# Reshaping a minibinder against a LytTR-type domain

A tyrosine stood out on the strands of the target, an HTH LytTR-type domain-containing protein from Spirosomataceae, offering both an aromatic face and a hydrogen-bonding hydroxyl.

Target sequence: MKSMETIKLGGRMVAQPHDLIALKADMNYTTIIFRNGTRKIVATTLKKLEQRLEPFGFYRTHKNAMVNVDDVKGLVRRGNCVSVTLKNKQQFEVSRRRLEALEVLLQK

Starting minibinder, 80 residues: NDEEDEAEDIKKIIYAILHNAFMKEVRKIRRRYKSKRLQKRHIRKVRRKFSRIINRALRYFKEGKYEKLIKLLIEAVRNA

Here is the predicted structure of the unmutated complex.
Amino acid sequence: MKSMETIKLGGRMVAQPHDLIALKADMNYTTIIFRNGTRKIVATTLKKLEQRLEPFGFYRTHKNAMVNVDDVKGLVRRGNCVSVTLKNKQQFEVSRRRLEALEVLLQK
Amino acid sequence: NDEEDEAEDIKKIIYAILHNAFMKEVRKIRRRYKSKRLQKRHIRKVRRKFSRIINRALRYFKEGKYEKLIKLLIEAVRNA
């Protein structure tokens, strides 16, 4: 993986994958959360962004969320719900179907 | 390949405007209700409202009905 490689986020917006920490889908748009705290909205679907970011260590934890695995601090289990906590302390849901694979990724 | 057409840039602007209005309503709900259950219920209603507004805005944009699009966006911002 090249440290200077860029990917398209939507429109004319590009970024290096390591600058991104998480993505959230809501109401037909995607909010991209950057490591520096900046948030930007794109029209590109999470499905398309998953294809672009999966080679760079991103994992789709939920139909509406994708995280950079390098930024996961841990898992939080409360009742029937599991969430990832990122280094920036944000939490994102993990669907049951996707939990096992995520746990394997985190053991690295 | 690396460039999106003008339409995607305009959709991004529509989404940003409506996202901001949506979040203003969400913040009002969080201040108004102490119960997380009531907050979630009211936020769900607002989310459905904005989903319909977003879909109508995209339809007006696709159909070239720009005056209707602008009026819809202004109304959404004023009501938030």
């Amino acid at each position: 993986m090249k440290s200077m490689e860029t990917i398209k986020l939507g429109g004319r917006m590009v970024a290096q994958p390591h600058d991104l920490i998480a993505l959230k889908a809501d109401m037909n748009y995607t909010t991209i959360i950057f490591r520096n705290g900046t948030r930007k909205i794109v029209a590109t679907t999470l499905k398309k962004l998953e294809q672009r970011l999966e080679p760079f260590g991103f994992y789709r934890t939920h139909k509406n969320a994708m995280v950079n695995v390098d930024d996961v601090k841990g898992l939080v289990r409360r009742g029937n719900c599991v969430s990832v906590t990122l280094k920036n302390k944000q939490q994102f849901e993990v669907s049951r179907r996707r939990l096992e694979a995520l746990e394997v990724l985190l053991q690295k | 390949n690396d460039e999106e057409d003008e339409a995607e840039d305009i959709k991004k602007i529509i989404y940003a405007i409506l996202h901001n209005a949506f979040m203003k309503e969400v913040r009002k709900i969080r201040r108004r209700y102490k119960s997380k259950r009531l907050q979630k219920r009211h936020i769900r209603k607002v989310r459905r409202k904005f989903s319909r507004i977003i879909n109508r805005a995209l339809r007006y944009f696709k159909e070239g009905k720009y005056e209707k699009l602008i009026k819809l966006l202004i109304e959404a911002v004023r009501n938030a």

That tyrosine, Tyr29, shared the site with Met27 and with a loop running from Gly10 to Arg12. The binder met this surface with helices 1 and 2. All structures and outcomes here were computed, and none was measured. Each trial made one or two swaps in the best design so far, called the parent.

## Trial 1: Y15L

Binder Tyr15, on helix 1, rested against target Asn28, Tyr29 and Ala43. With the swap Y15L, the modelled interface deteriorated sharply. No reliable pose emerged, but leucine probably lacked the reach and flat surface to cover the same patch.

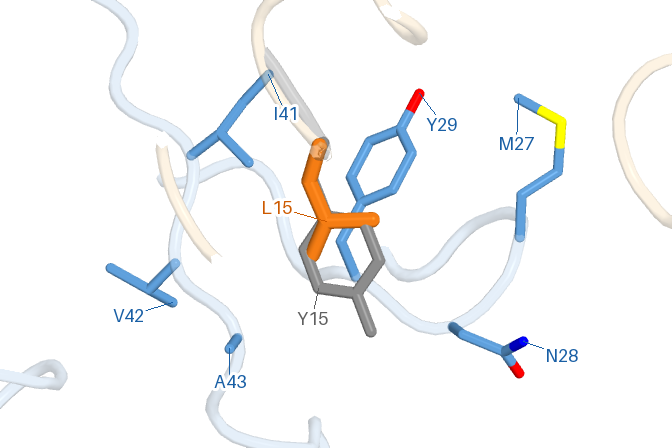
Y15L laid onto the parent's pose, with the old side chain gray, the new one orange and target residues, including Asn28, Tyr29 and Ala43, blue. Here and below, any dashes link polar atoms that lie close in one sampled model; the text counts only contacts that most of the models share.

## Trial 2: K11F and H19Q

On helix 1, K11F replaced a lysine that grazed target Ala43, while H19Q replaced a histidine that hydrogen-bonded to target Tyr29 and lay against it and Ile41. Predicted affinity decreased, and the binder's placement became uncertain. Losing the histidine ring was a plausible cause, although the added phenylalanine could also have interfered.

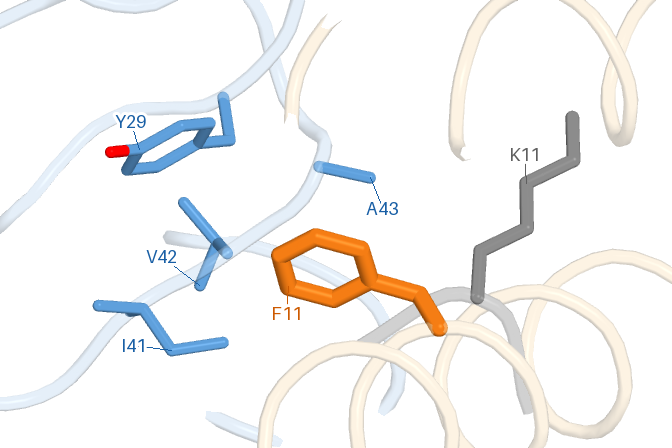
K11F near target Tyr29, Ile41, Val42 and Ala43.

## Trial 3: N1Y and S51M

N1Y altered the binder's first residue, which had no lasting target contact, and S51M lengthened a helix 2 serine that brushed target Met27. The pair came out far behind in the prediction, without a dependable pose. Methionine may have crowded Met27, but neither swap was tested alone.

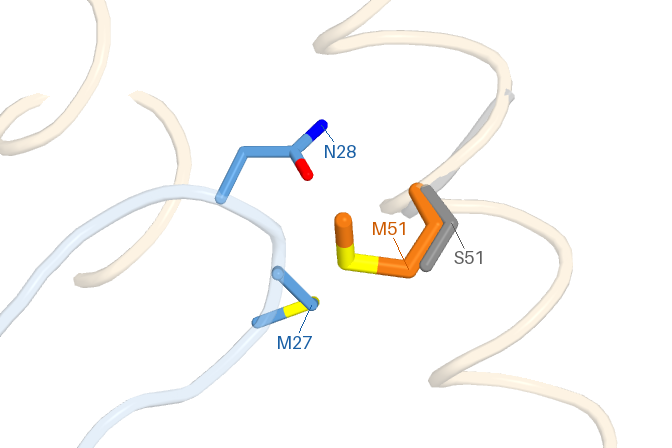
S51M laid onto the parent's pose beside target Met27 and Asn28.

## Trial 4: D2S and Y15A

D2S changed a helix 1 aspartate with no regular partner on the target. Y15A removed the ring that met target Asn28, Tyr29 and Ala43. Together they were predicted to be severely damaging. New contacts could not be assigned, but the result echoed trial 1 and suggested that a smaller side chain left this patch unfilled.

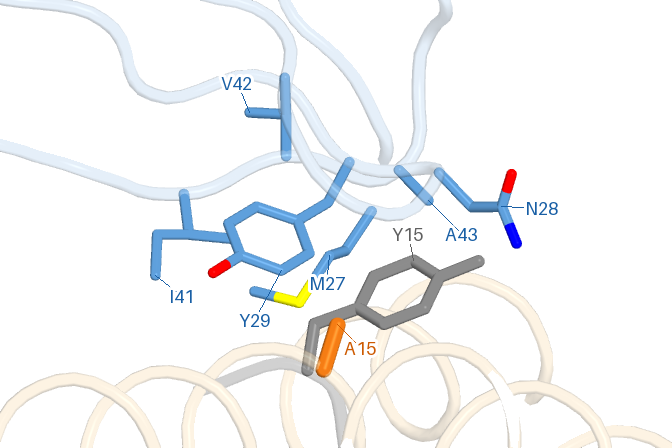
Y15A overlaid on the parent's pose near target Asn28, Tyr29 and Ala43.

## Trial 5: E4Y and D9E

Binder Glu4 made no consistent target contact, whereas Asp9, further along helix 1, formed a salt bridge with target Arg12. E4Y with D9E was predicted to destabilize the complex greatly, and no clear pose remained. Glutamate kept the charge at position 9, so its extra length may have misplaced the carboxylate, though the change at position 4 could equally have been responsible.

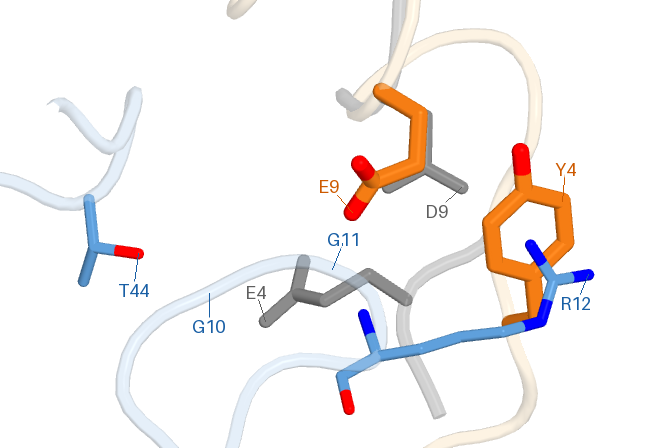
D9E and E4Y laid onto the parent's pose, with target Gly10, Gly11, Arg12 and Thr44.

## Trial 6: D2P and E4M

D2P and E4M removed two acids at the start of binder helix 1, neither in steady contact with the target. Predicted affinity decreased steeply, leaving no trustworthy pose. The parent's contacts did not explain this. Possibly the lost negative charge weakened attraction to target Lys8 and Arg12, or proline altered the start of the helix.

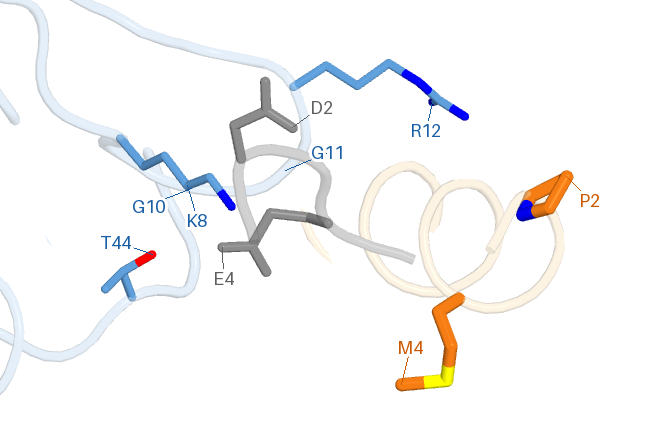
E4M and D2P overlaid on the parent's pose near target Lys8, Arg12 and Thr44.

## Trial 7: E8R

Binder Glu8, on helix 1, lay against target Gly10 and Ala43 and hydrogen-bonded to Thr44. Reversing its charge with E8R made the modelled interface deteriorate markedly. The binder could not be placed with confidence. Arginine, a bulkier hydrogen-bond donor, probably could not stand in for the carboxylate and may have been repelled by target Arg12.

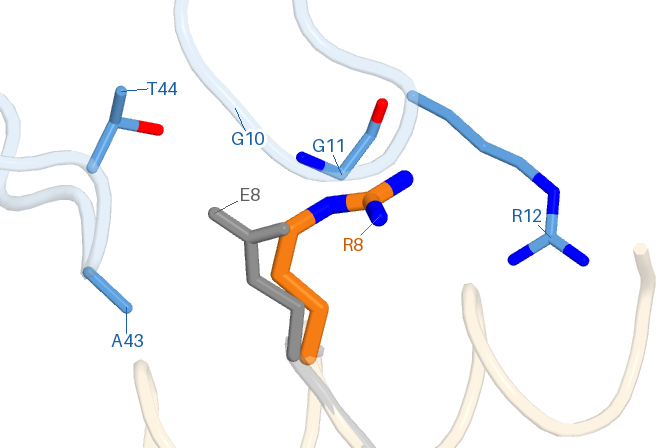
E8R laid onto the parent's pose among target Gly10, Arg12, Ala43 and Thr44.

## Trial 8: E8D and D9G

E8D shortened the binder acid that reached target Gly10, Ala43 and Thr44, and D9G removed the one paired with target Arg12. This variant fell far behind the parent in the prediction and had no settled pose. Shorter reach, the missing salt bridge and glycine's tendency to loosen a helix were all possible causes.

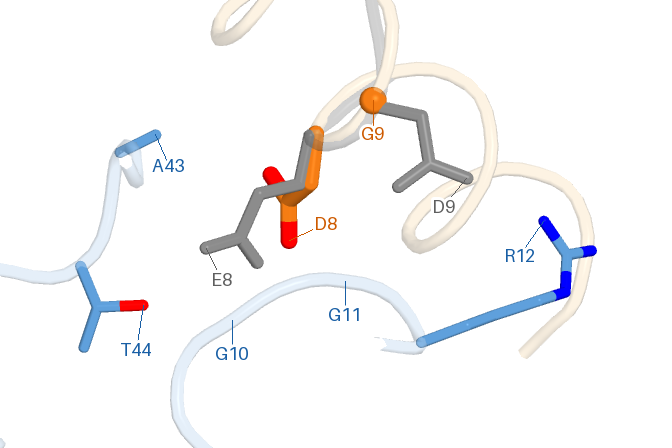
E8D and D9G overlaid on the parent's pose beside target Gly10, Arg12 and Thr44.

## Trial 9: Y15L and F22L

Y15L, at the contact with target Asn28, Tyr29 and Ala43, was combined with F22L, where helix 1 leaned on target Met27. The pair was predicted to destabilize the complex and gave no reliable pose, plausibly through lost aromatic packing. The setback was smaller than for Y15L alone, a difference that the contacts did not explain.

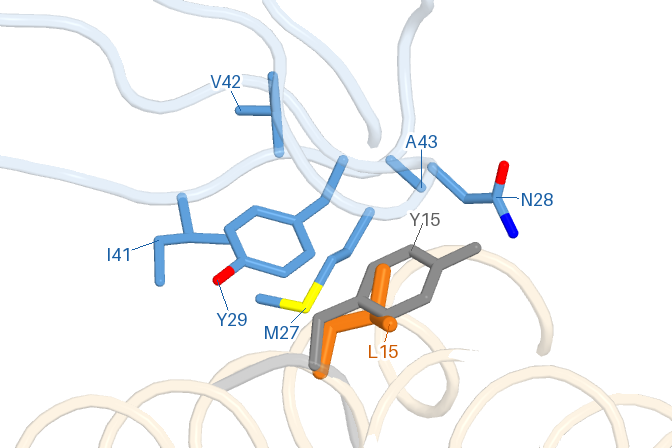
Y15L laid onto the parent's pose near target Met27, Asn28, Tyr29 and Ala43.

## Trial 10: D2N and N55K

D2N neutralized binder Asp2, which had no steady partner, and N55K replaced a helix 2 asparagine that hydrogen-bonded to target Asn28. The modelled interface improved, and this variant became the parent.

Binder Lys55 lay against Asn28, Asn2 still made no lasting contact, and the pose shifted. Binder Asp5 now met target Arg12 and hydrogen-bonded to its backbone. Binder Glu8 gained packing on target Gly11 but gave up its packing on Ala43 and its bond to Thr44, while binder Lys12 eased away from target Ile41. The gain may have come from this reseating, and neither swap could be credited alone.

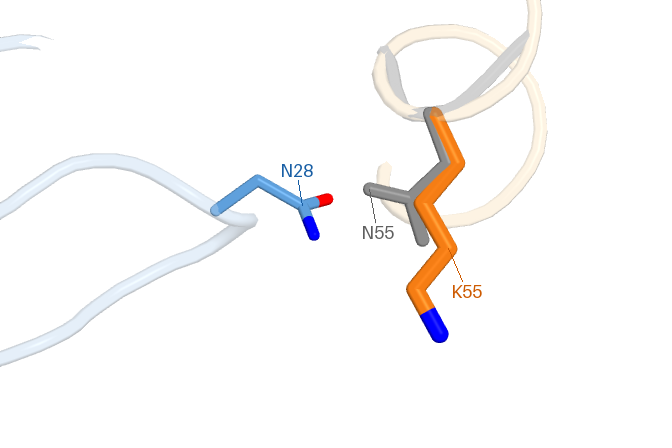
N55K beside target Asn28, with the old binder laid onto the new pose.

## Trial 11: Y15L

In the new parent, binder Tyr15 sat against target Tyr29 and Ile41. Y15L in this setting was predicted to be highly damaging. No convincing pose was found, suggesting that the ring still mattered after its neighbours had changed.

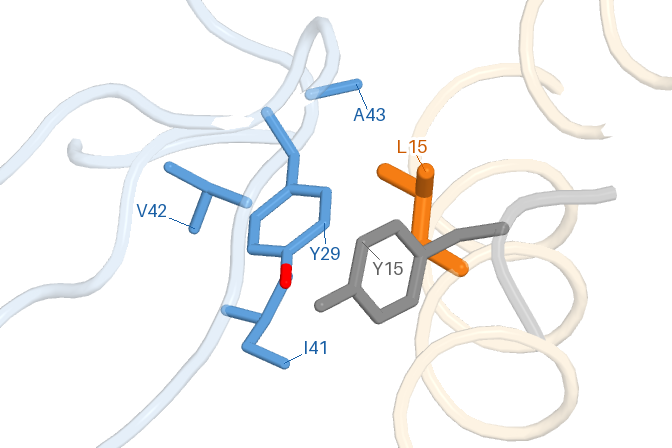
Y15L with target Tyr29, Ile41, Val42 and Ala43.

## Trial 12: F50Y and S51M

On binder helix 2, Phe50 skimmed target Met27, and Ser51 lightly touched Met27 and Asn28. When F50Y and S51M enlarged both, predicted affinity decreased greatly. The pose was uncertain, but crowding near Met27 would fit both this result and trial 3, which shared S51M.

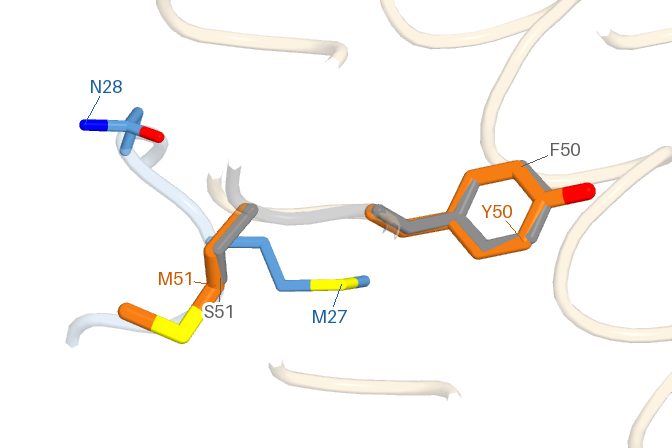
S51M and F50Y overlaid on the parent's pose beside target Met27 and Asn28.

## Trial 13: L58Y

L58Y put an aromatic ring where a helix 2 leucine nestled against target Tyr29. The modelled interface deteriorated substantially, and no new contacts could be trusted. Tyrosine was perhaps too large or too polar for the space beside the target's own ring.

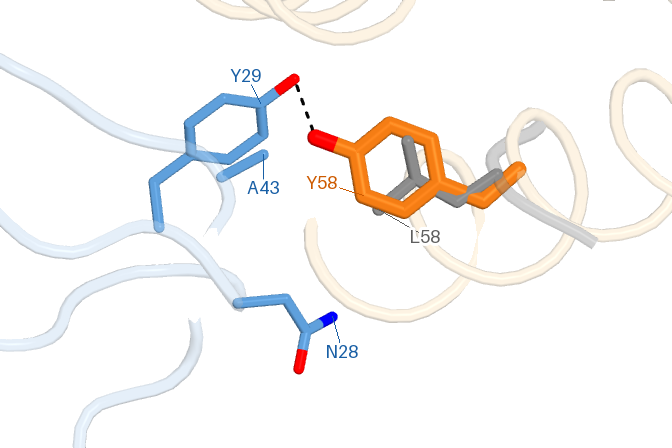
L58Y near target Asn28, Tyr29 and Ala43.

## Trial 14: Y15L and F50Y

Y15L changed the binder's contact with target Tyr29 and Ile41, while F50Y added a hydroxyl to the ring that grazed target Met27. The combination came out far behind in the prediction, with its pose unresolved. Losing Tyr15 was probably enough to account for this, so little could be learned about F50Y.

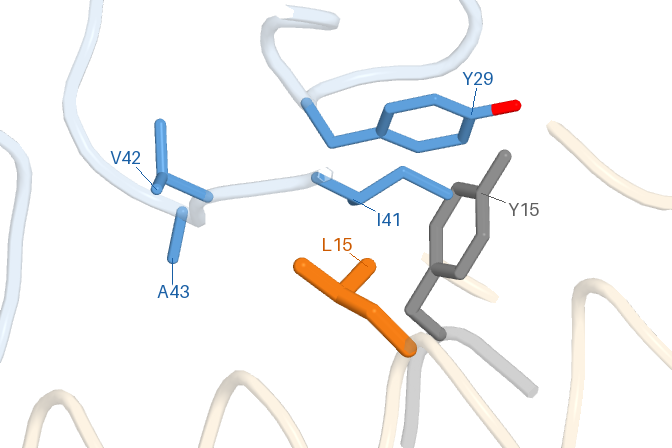
Y15L facing target Tyr29, Ile41, Val42 and Ala43.

## Trial 15: K12A

Binder Lys12, on helix 1, made only glancing contact with target Met13 and Ile41. With K12A, predicted affinity increased greatly, and the swap joined D2N and N55K in a new parent.

Ala12 settled against target Val42, and the pose shifted again. Binder Asp5 formed a salt bridge with target Lys8, while binder Glu8 and Asp9 hydrogen-bonded to the backbones of target Gly11 and Arg12, respectively. In exchange, Asp5 lost its bond to the Arg12 backbone, and Glu8 lost its packing on target Gly10 and a bond to the Ala43 backbone. Replacing a long, charged side chain with a methyl group probably let the helix fit this hydrophobic patch more closely.

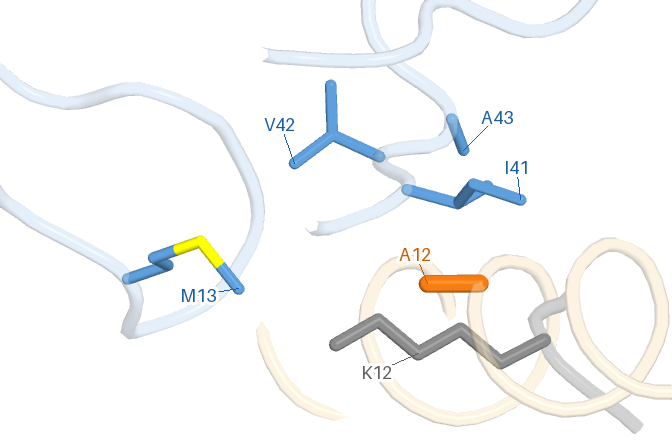
K12A among target Met13, Ile41, Val42 and Ala43.

## Trial 16: F22W and R47F

Binder Phe22 on helix 1 and Arg47 on helix 2 both pressed against target Met27, and Arg47 also formed a salt bridge with target Asp26. F22W with R47F was predicted to be tolerated, with essentially no change, so the parent was kept.

Trp22 covered Asp26 and Met27, and Phe47 kept the Met27 contact without the salt bridge. Binder Phe50 and Ile54 lost their packing on target Met27 and Tyr29, respectively. The added aromatic surface may have offset these losses.

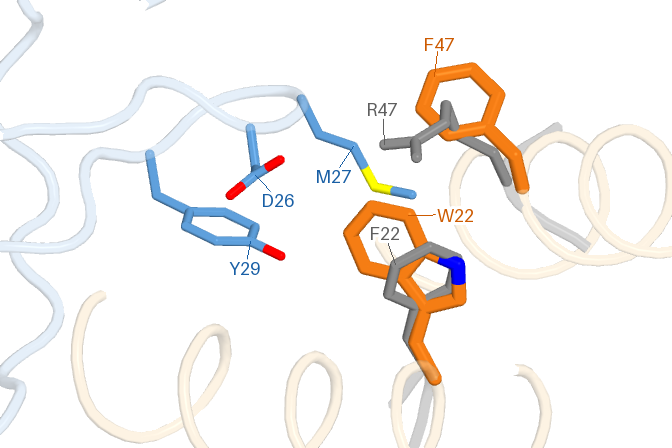
F22W and R47F with target Asp26, Met27 and Tyr29.

## Trial 17: D5N and A12F

D5N neutralized the helix 1 aspartate that paired with target Lys8 and lay against Gly11 and Arg12. A12F enlarged the alanine facing target Val42. The swaps were predicted to destabilize the complex severely, and no credible pose resulted. The lost salt bridge, renewed bulk at position 12, or both may have been responsible.

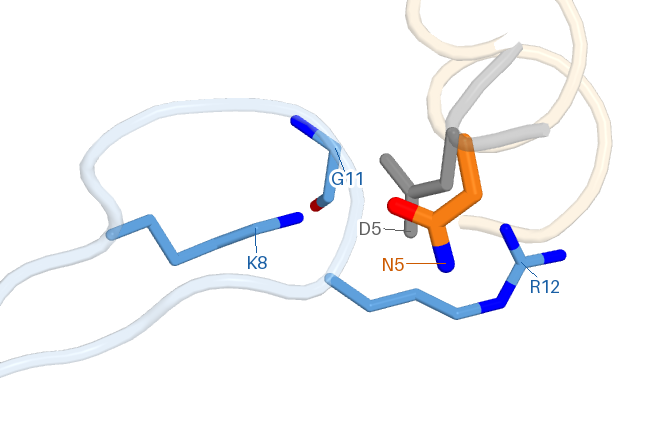
D5N near target Lys8, Gly11 and Arg12.

## What the target wanted from a binder

The best design came from trial 15 and carried D2N, N55K and K12A. It came out far ahead of the start in the prediction, with a confidently modelled interface.

Final sequence: NNEEDEAEDIKAIIYAILHNAFMKEVRKIRRRYKSKRLQKRHIRKVRRKFSRIIKRALRYFKEGKYEKLIKLLIEAVRNA

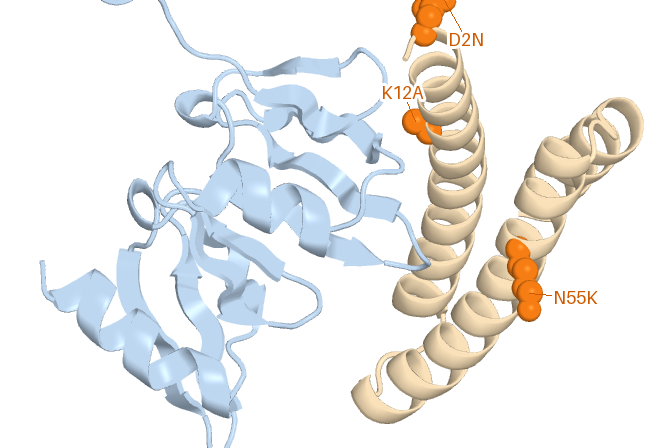
The whole final complex, with the target pale blue, the binder pale orange and the side chains that differ from the start as orange spheres.

The predictions favored rings around target Tyr29: binder Tyr15 most clearly, and probably the hydrogen-bonding His19. Target Met27 was covered by binder Phe22, Phe50, Ile54 and Arg47, whose salt bridge to target Asp26 appeared dispensable when F22W accompanied R47F.

Facing target Lys8 and the loop from Gly10 to Arg12, the favored design kept acids at binder positions 5, 8 and 9, although only Glu8 was tested alone. Binder Asn2 and Lys55 were predicted to be advantageous as a pair. In the final model, Asn2 hydrogen-bonded to target Arg12, while Lys55 was no longer among the main contacts.

The clearest predicted gain came from a small, nonpolar alanine at binder position 12, against target Val42. The predictions argued against shrinking Tyr15, placing arginine at position 8 or putting tyrosine at position 58. Less certainly, because those swaps came in pairs, they also disfavored removing the acids at positions 4, 5 and 9 or adding bulk at positions 12, 50 and 51.